Scientist: The target is citrate lyase holo-[acyl-carrier protein] synthase from Ilyobacter, possibly one domain of it: MKIKNINPIDILNARENRVRLQESLSKKYRFPFIALRTNYPGLDKNNFVANDIASIMNNECHRIFENKIIHNETLNSFEGLVYLMFIKEDPVNIKKSMIDLEKNHPLGRLVDIDVYKDDSQGISRSQLNLPKRKCFICENDAHICVRSRAHSLDELIKYIHISYENFKKNEVKK

The starting minibinder is: QRRRRMSRRTKRRIRRRMKRTLREEIAKGTGLEALRFDFLAILKFVFGDYFDDLSEDLKDDIITDMFDDAIDELENQ

Folding the sequences together gives this model.
Amino acid sequence: MKIKNINPIDILNARENRVRLQESLSKKYRFPFIALRTNYPGLDKNNFVANDIASIMNNECHRIFENKIIHNETLNSFEGLVYLMFIKEDPVNIKKSMIDLEKNHPLGRLVDIDVYKDDSQGISRSQLNLPKRKCFICENDAHICVRSRAHSLDELIKYIHISYENFKKNEVKK
Amino acid sequence: QRRRRMSRRTKRRIRRRMKRTLREEIAKGTGLEALRFDFLAILKFVFGDYFDDLSEDLKDDIITDMFDDAIDELENQ
């Protein structure tokens, strides 16, 4: 699908609408939750590769938490697919499980898995005295790569697509 | 096609929304690689020719200053 005239403000609007929905659902369910999305750069975020990465990782979260997931939502917007999952589990345990998933799954470094407490407040790695998140291309902290302009837009997109294709290739071998 | 002119109040509101977004994403440690390019696209859209006329170094400095400010705020909580 060709998306030539995406207004960048639509991405900002979509994110803000999602945050408002998260707060509303948090008041309704009163459980911790996660928001899962692919860290895809550029305006064309709603594309097959980014969405399939998010879907694959959402399936992993469903396998990890199983029947502890008491409510879930799939959002389709200018952000691409975003998966929300409300989970009957201690939020610190959720965060540790998601950090492990991000580190150990072949596609895990390509997604953002935000963990929120039952009051919709986020949990960070620093609150748990854990190392900062690494850049998905190199082993530097992500903010260092951003500040130094270490990677172009095209490099990031190519890396995501190559990683996805390698994952699909290995999946077929199994 | 005629480019639509944006008011100063609308531009200030968009800057505030960008800053809030950045604080939230840096606090969570997520999405930073993509966020830089999203912000560049927003600045280009909001300021148009004005932003396009800036040097690439100055464009980068504006974004880097926004990121540094947000990181400093979180470290001083």

Where do they meet?

Colleague: Binder helix 1 runs along target Ile9, Leu12, Arg15 and Glu16, and the following loop passes target Asp112 and Asp114. Helix 2 covers target Pro8, Pro41, Leu43 and Leu153, while helix 4 faces target His143, Val146, Arg147 and Arg149. All structures and binding outcomes here are computed, not measured.

Scientist: What does Gly29Ala + Leu32Met do? In the loop, Gly29 grazes target Arg133 and Leu32 rests against target His143.

Colleague: The mutant is predicted to bind far more weakly than the parent sequence, meaning the best design so far. No reliable pose emerges, so contacts cannot explain the loss.

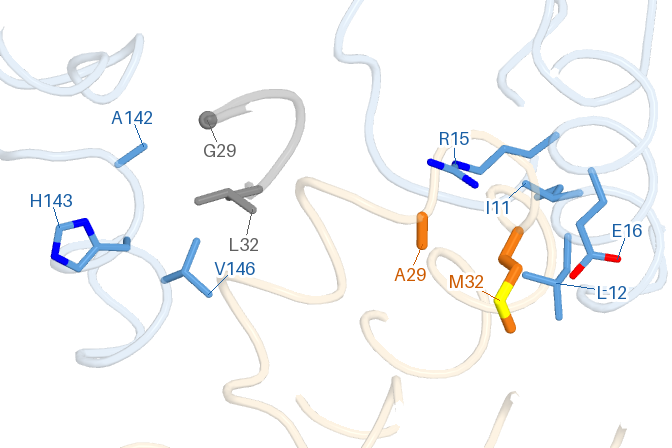
Gly29Ala + Leu32Met is overlaid on the parent pose near target Arg15 and His143, with old side chains gray, new ones orange and target residues blue. The close-ups each come from a single predicted structure, whose polar contacts are dashed; the text goes by what most predictions agree on, which may be fewer bonds.

Scientist: And Phe45Ser + Asp68Gln? Phe45 covers target Asn7, Pro8 and Ile9; Asp68 pairs with target Arg147.

Colleague: Predicted binding is much weaker, with no dependable placement. Losing either the aromatic cover or the salt bridge could be responsible.

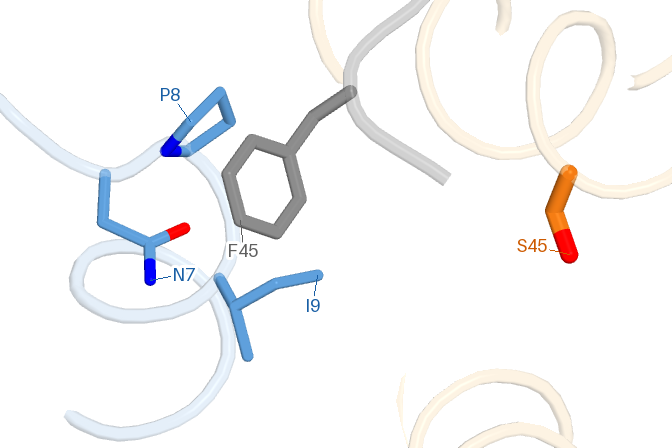
Phe45Ser is overlaid on the parent pose beside target Asn7, Pro8 and Ile9.

Scientist: Consider Ala34Asn + Phe37Asn + Phe45Gln + Glu56Asn. Besides Phe45's patch, this involves Ala34 on target Asn39 and Pro41, and Phe37 on target Ser152, Leu153 and Leu156. Glu56 has no regular partner.

Colleague: It is predicted to bind far more weakly, and its pose is uncertain. Polar amides probably suit helix 2's largely nonpolar footing poorly.

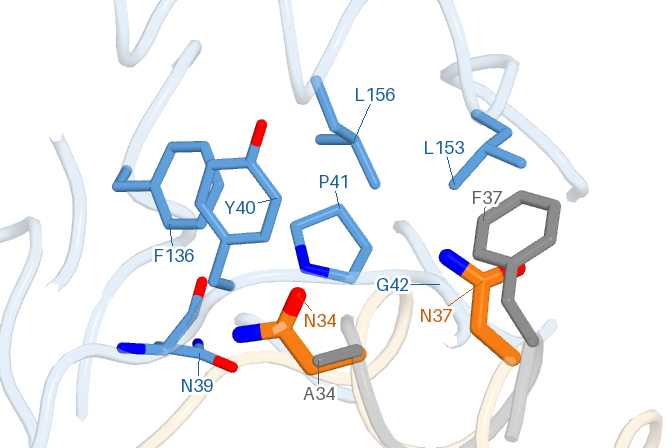
Ala34Asn + Phe37Asn is overlaid on the parent pose near target Pro41 and Leu153.

Scientist: What about Thr30Gly + Asp38Glu + Ala41Leu + Phe45Thr? Thr30 hydrogen-bonds to target Asp114, Asp38 pairs with target Lys45, and Ala41 meets target Pro8 and Leu43.

Colleague: Again predicted binding is far weaker, without a trustworthy pose. Every mutant so far lacking the ring at 45 shares that fate, though none isolates its removal.

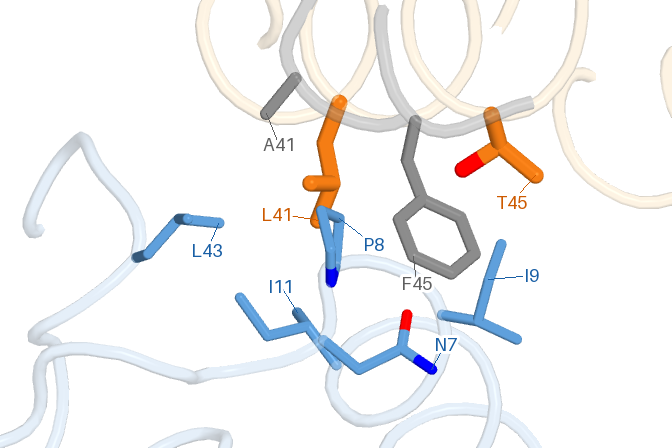
Ala41Leu + Phe45Thr is overlaid on the parent pose near target Pro8 and Leu43.

Scientist: And Arg17Val + Ala27Leu? In helix 1, Arg17 lies on target Leu12, hydrogen-bonds to Asn13 and pairs with Glu16. Ala27 skims target Ser124.

Colleague: This mutant is predicted to bind much more weakly. Val17 still touches target Leu12 and Glu16 but loses the polar bonds, a likely cause. Leu27 adds little, and binder Glu33 loses hydrogen bonds to target Asn39 and Phe136.

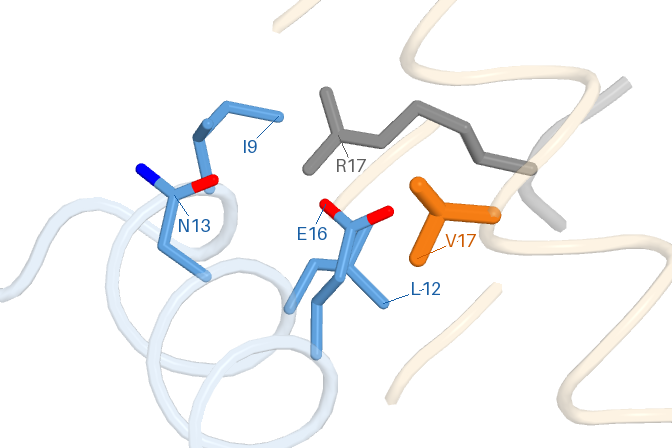
Arg17Val is shown with target Leu12, Asn13 and Glu16.

Scientist: How does Thr21Val + Thr30Ser fare? Thr21 leans on target Arg15, and Thr30 contacts target Asp112 and Asp114.

Colleague: Predicted binding is about the same. Similarly sized valine keeps the packing, while Ser30 drops the hydrogen bond, suggesting that bond is dispensable here.

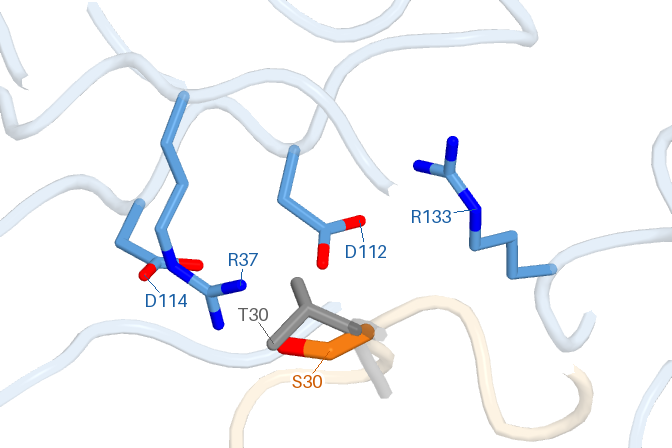
Thr30Ser is shown with target Asp112 and Asp114.

Scientist: What of Gly29Asp + Phe45Tyr, changing the glycine near target Arg133 and the ring over target Pro8?

Colleague: It is predicted to bind more tightly and becomes the parent sequence. Asp29 forms salt bridges with target Lys95 and Arg125 and hydrogen-bonds to the latter's backbone. Tyr45 preserves the ring's packing and adds a hydrogen bond to target Asn7. Either substitution, or both, could account for the gain.

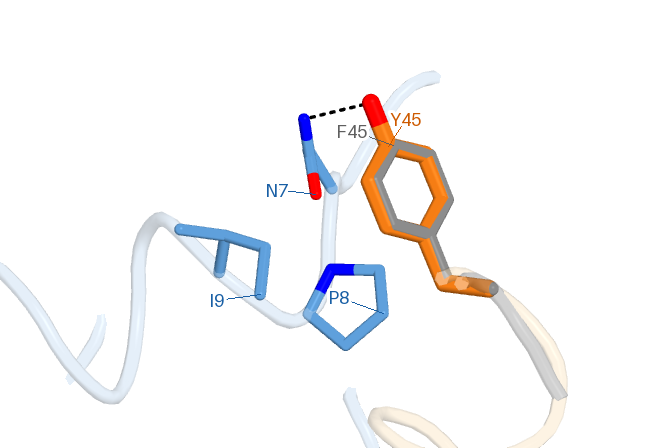
Phe45Tyr is shown with target Asn7, Pro8 and Ile9.

Scientist: Then Asp29Gln + Leu32Tyr? Asp29 holds those salt bridges, and Leu32 still meets target His143.

Colleague: Binding is predicted to be far weaker, with no settled pose. Glutamine lacks the charge and tyrosine may crowd the loop, but their effects cannot be separated.

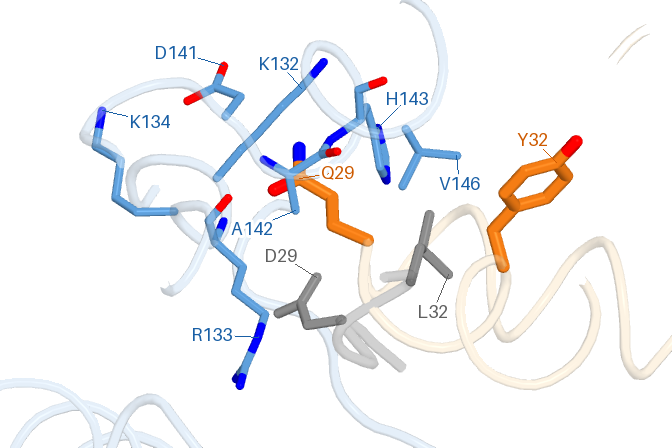
Asp29Gln + Leu32Tyr is overlaid on the parent pose near target Arg133 and His143.

Scientist: And Ala34Ser + Asp57Glu? Ala34 sits against target Asn39 and Pro41; Asp57 brushes target Arg149.

Colleague: The prediction is essentially unchanged, so neither is kept. Ser34 adds a hydrogen bond to target Asn39, perhaps only repaying lost bonds to water. Glu57 stays peripheral.

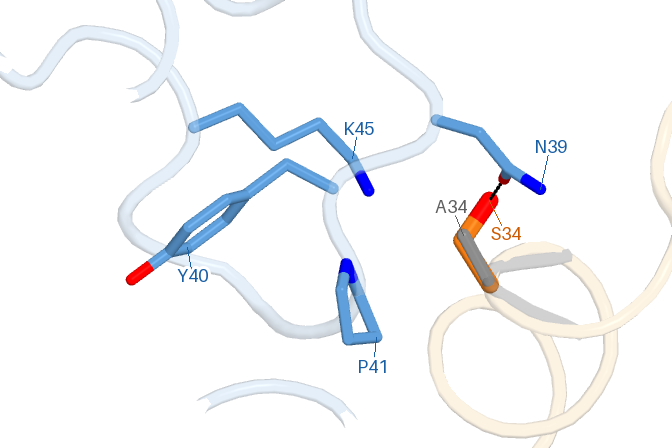
Ala34Ser is shown with target Asn39 and Pro41.

Scientist: Take Glu24Gln + Leu32Phe + Ala41Val + Asp60Ile. The acids pair with target Arg15 and Arg149 respectively; Leu32 meets target His143, and Ala41 target Pro8 and Leu43.

Colleague: That mutant is predicted to bind more weakly. All four keep their neighbours, but the salt bridges give way to a Gln24 hydrogen bond and Ile60 packing. Lost charge pairing may explain it, as might extra bulk at 32 or 41.

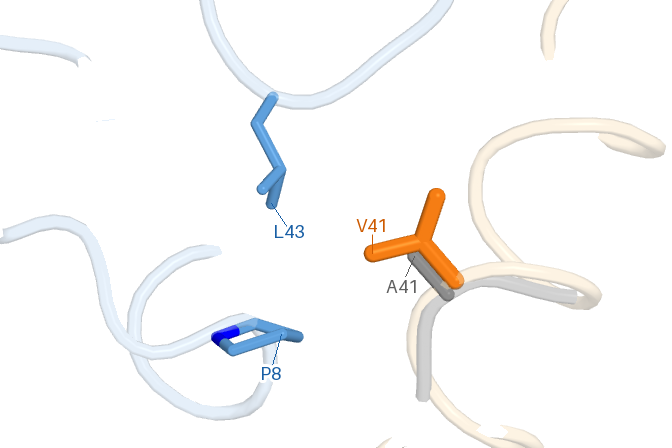
Ala41Val is shown with target Pro8 and Leu43.

Scientist: What about Ala27Glu + Phe37Trp + Asp57Asn + Asp61Arg? Ala27 skims target Ile123 and Ser124, and Phe37 covers target Leu153 and Leu156. Asp57 brushes target Arg149, with which Asp61 pairs.

Colleague: Predicted binding holds level, and the parent sequence stays. Trp37 trades target Leu156 for Pro41, Glu27 remains marginal, and positions 57 and 61 lose contact. The site at 37 apparently accepts a larger ring.

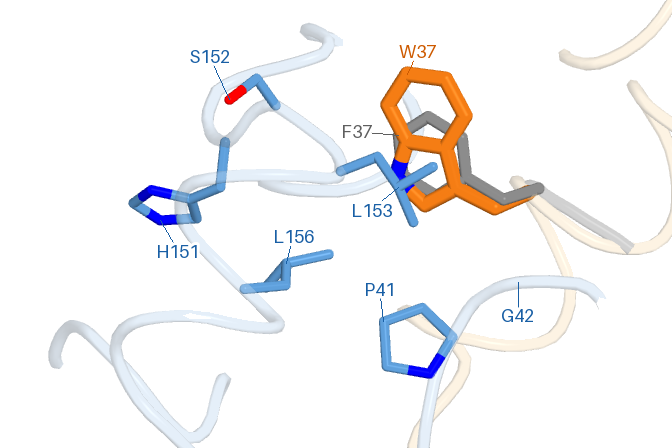
Phe37Trp is shown with target Pro41, Leu153 and Leu156.

Scientist: And Ala27Arg + Thr30Ser + Ala34Ser + Asp60Asn? Ala27 and Thr30 lightly touch target Ser124 and Asp114 respectively, Ala34 meets target Asn39, and Asp60 pairs with target Arg149.

Colleague: This one is predicted to bind more tightly, and all four carry forward. Ser30 hydrogen-bonds to target Asp114 and Ser34 to target Asn39. Asn60 packs without the salt bridge, and Arg27 hardly engages. Both serines appeared in neutral mutants, so the gain may depend on the combination.

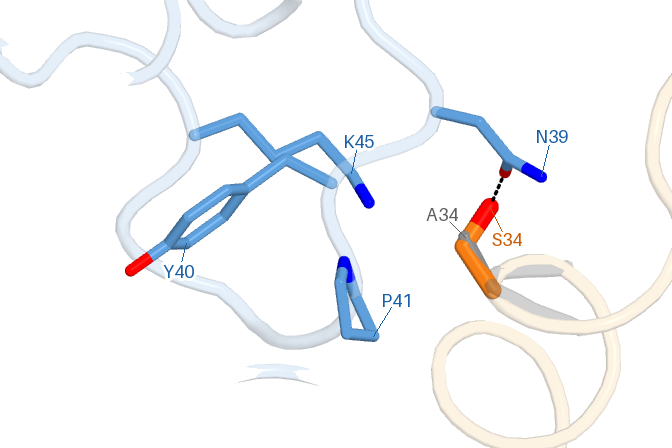
Ala34Ser is shown with target Asn39, Tyr40, Pro41 and Lys45.

Scientist: How about Arg17Val + Ala41Thr? Arg17 still bonds to target Asn13 and Glu16, and Ala41 adjoins target Pro8 and Leu43.

Colleague: Weaker binding is predicted. Thr41 keeps its neighbours, but Val17 offers only packing, and binder Glu33 again loses its bond to target Asn39. Two setbacks with valine suggest arginine's polar bonds matter, though neither isolates it.

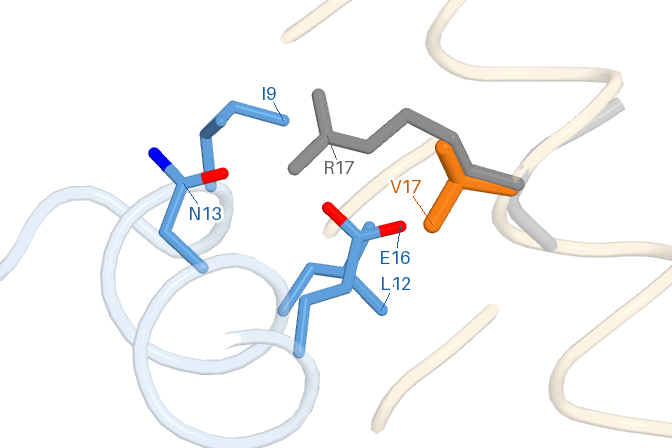
Arg17Val is shown with target Ile9, Leu12, Asn13 and Glu16.

Scientist: And Arg36Gln + Asp61Asn? Arg36 lies against target Val146 and Arg149 and bonds to the His151 backbone. Asp61 now lacks a steady partner.

Colleague: It is predicted to bind about as tightly and is not kept. Gln36 retains target Val146 and hydrogen-bonds to Arg149, plausibly an even exchange. Asn61 stays unengaged.

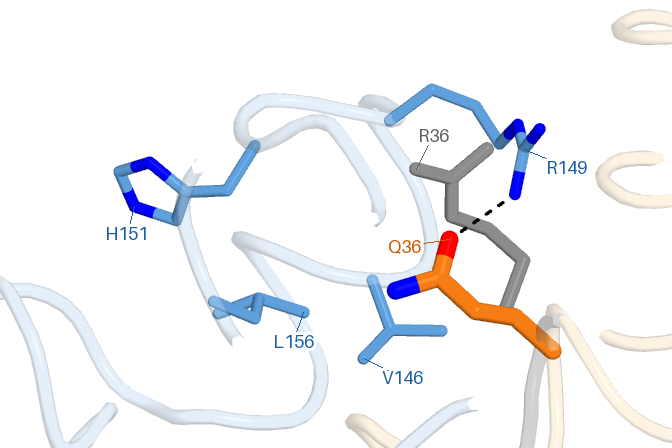
Arg36Gln is shown with target Val146, Arg149 and His151.

Scientist: What does Thr21Val + Phe67Ile do? Thr21 touches target Arg15, and Phe67, in helix 4, target Val146.

Colleague: Predicted binding scarcely moves, leaving the parent sequence in place. Val21 keeps its contact, while Ile67 only grazes the target, so that ring seems nonessential.

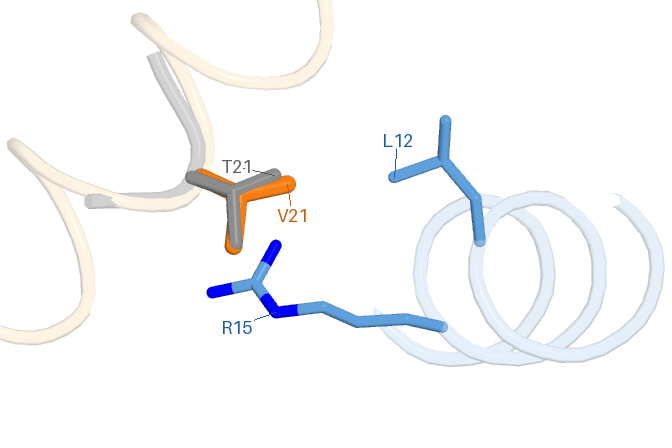
Thr21Val is shown with target Leu12 and Arg15.

Scientist: And Ile14Arg + Glu25Ile + Asp38Asn + Ile71Glu? Ile14 rests on target Ile9 and Ile71 on target His143. Glu25 pairs with target Arg15 and Arg37, and Asp38 with target Lys45.

Colleague: The mutant is predicted to bind far more weakly and cannot be placed reliably. It puts charges at packing positions and removes paired acids; any of these could hurt.

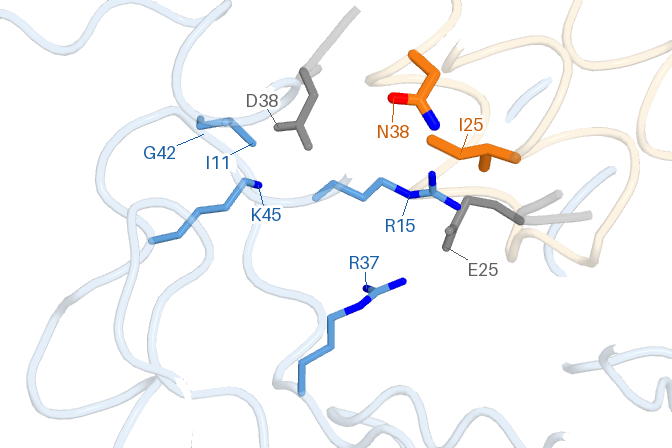
Glu25Ile + Asp38Asn is overlaid on the parent pose near target Arg15, Arg37 and Lys45.

Scientist: Which design comes out best?

Colleague: The one carrying Ala27Arg + Gly29Asp + Thr30Ser + Ala34Ser + Phe45Tyr + Asp60Asn, predicted to bind more tightly than the start: QRRRRMSRRTKRRIRRRMKRTLREEIRKDSGLESLRFDFLAILKYVFGDYFDDLSEDLKNDIITDMFDDAIDELENQ

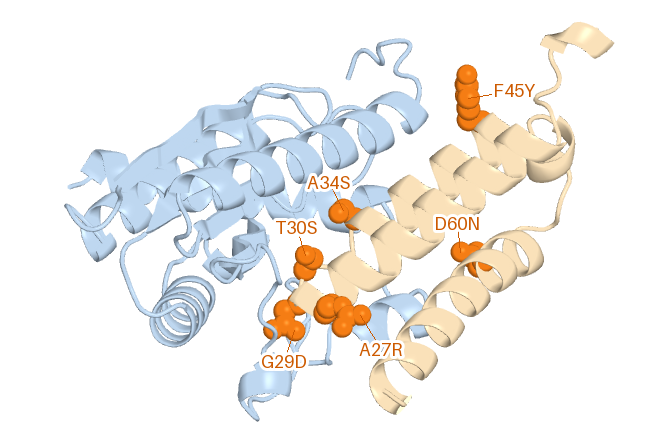
The final complex shows the target in pale blue and the binder in pale orange, with substituted side chains as orange spheres.

Scientist: So what does this target want from a binder?

Colleague: The predictions favor acids facing its basic residues: binder Glu24 and Glu25 at target Arg15, Asp29 at target Lys95 and Arg125, and Asp38 at target Lys45. They also favor Arg17 opposite target Glu16, and aromatic rings at 37 and 45, where tyrosine can bond to target Asn7. Small side chains fit binder positions 30, 34 and 41, while 21, 36, 57, 61 and 67 tolerate the substitutions tried.

Substitutions always came in groups, so individual roles remain inferences. Still, the predictions argue against removing the helix 2 rings, neutralizing the favored charges, charging Ile14 or Ile71, or replacing Leu32 or Ala41 with anything bulkier.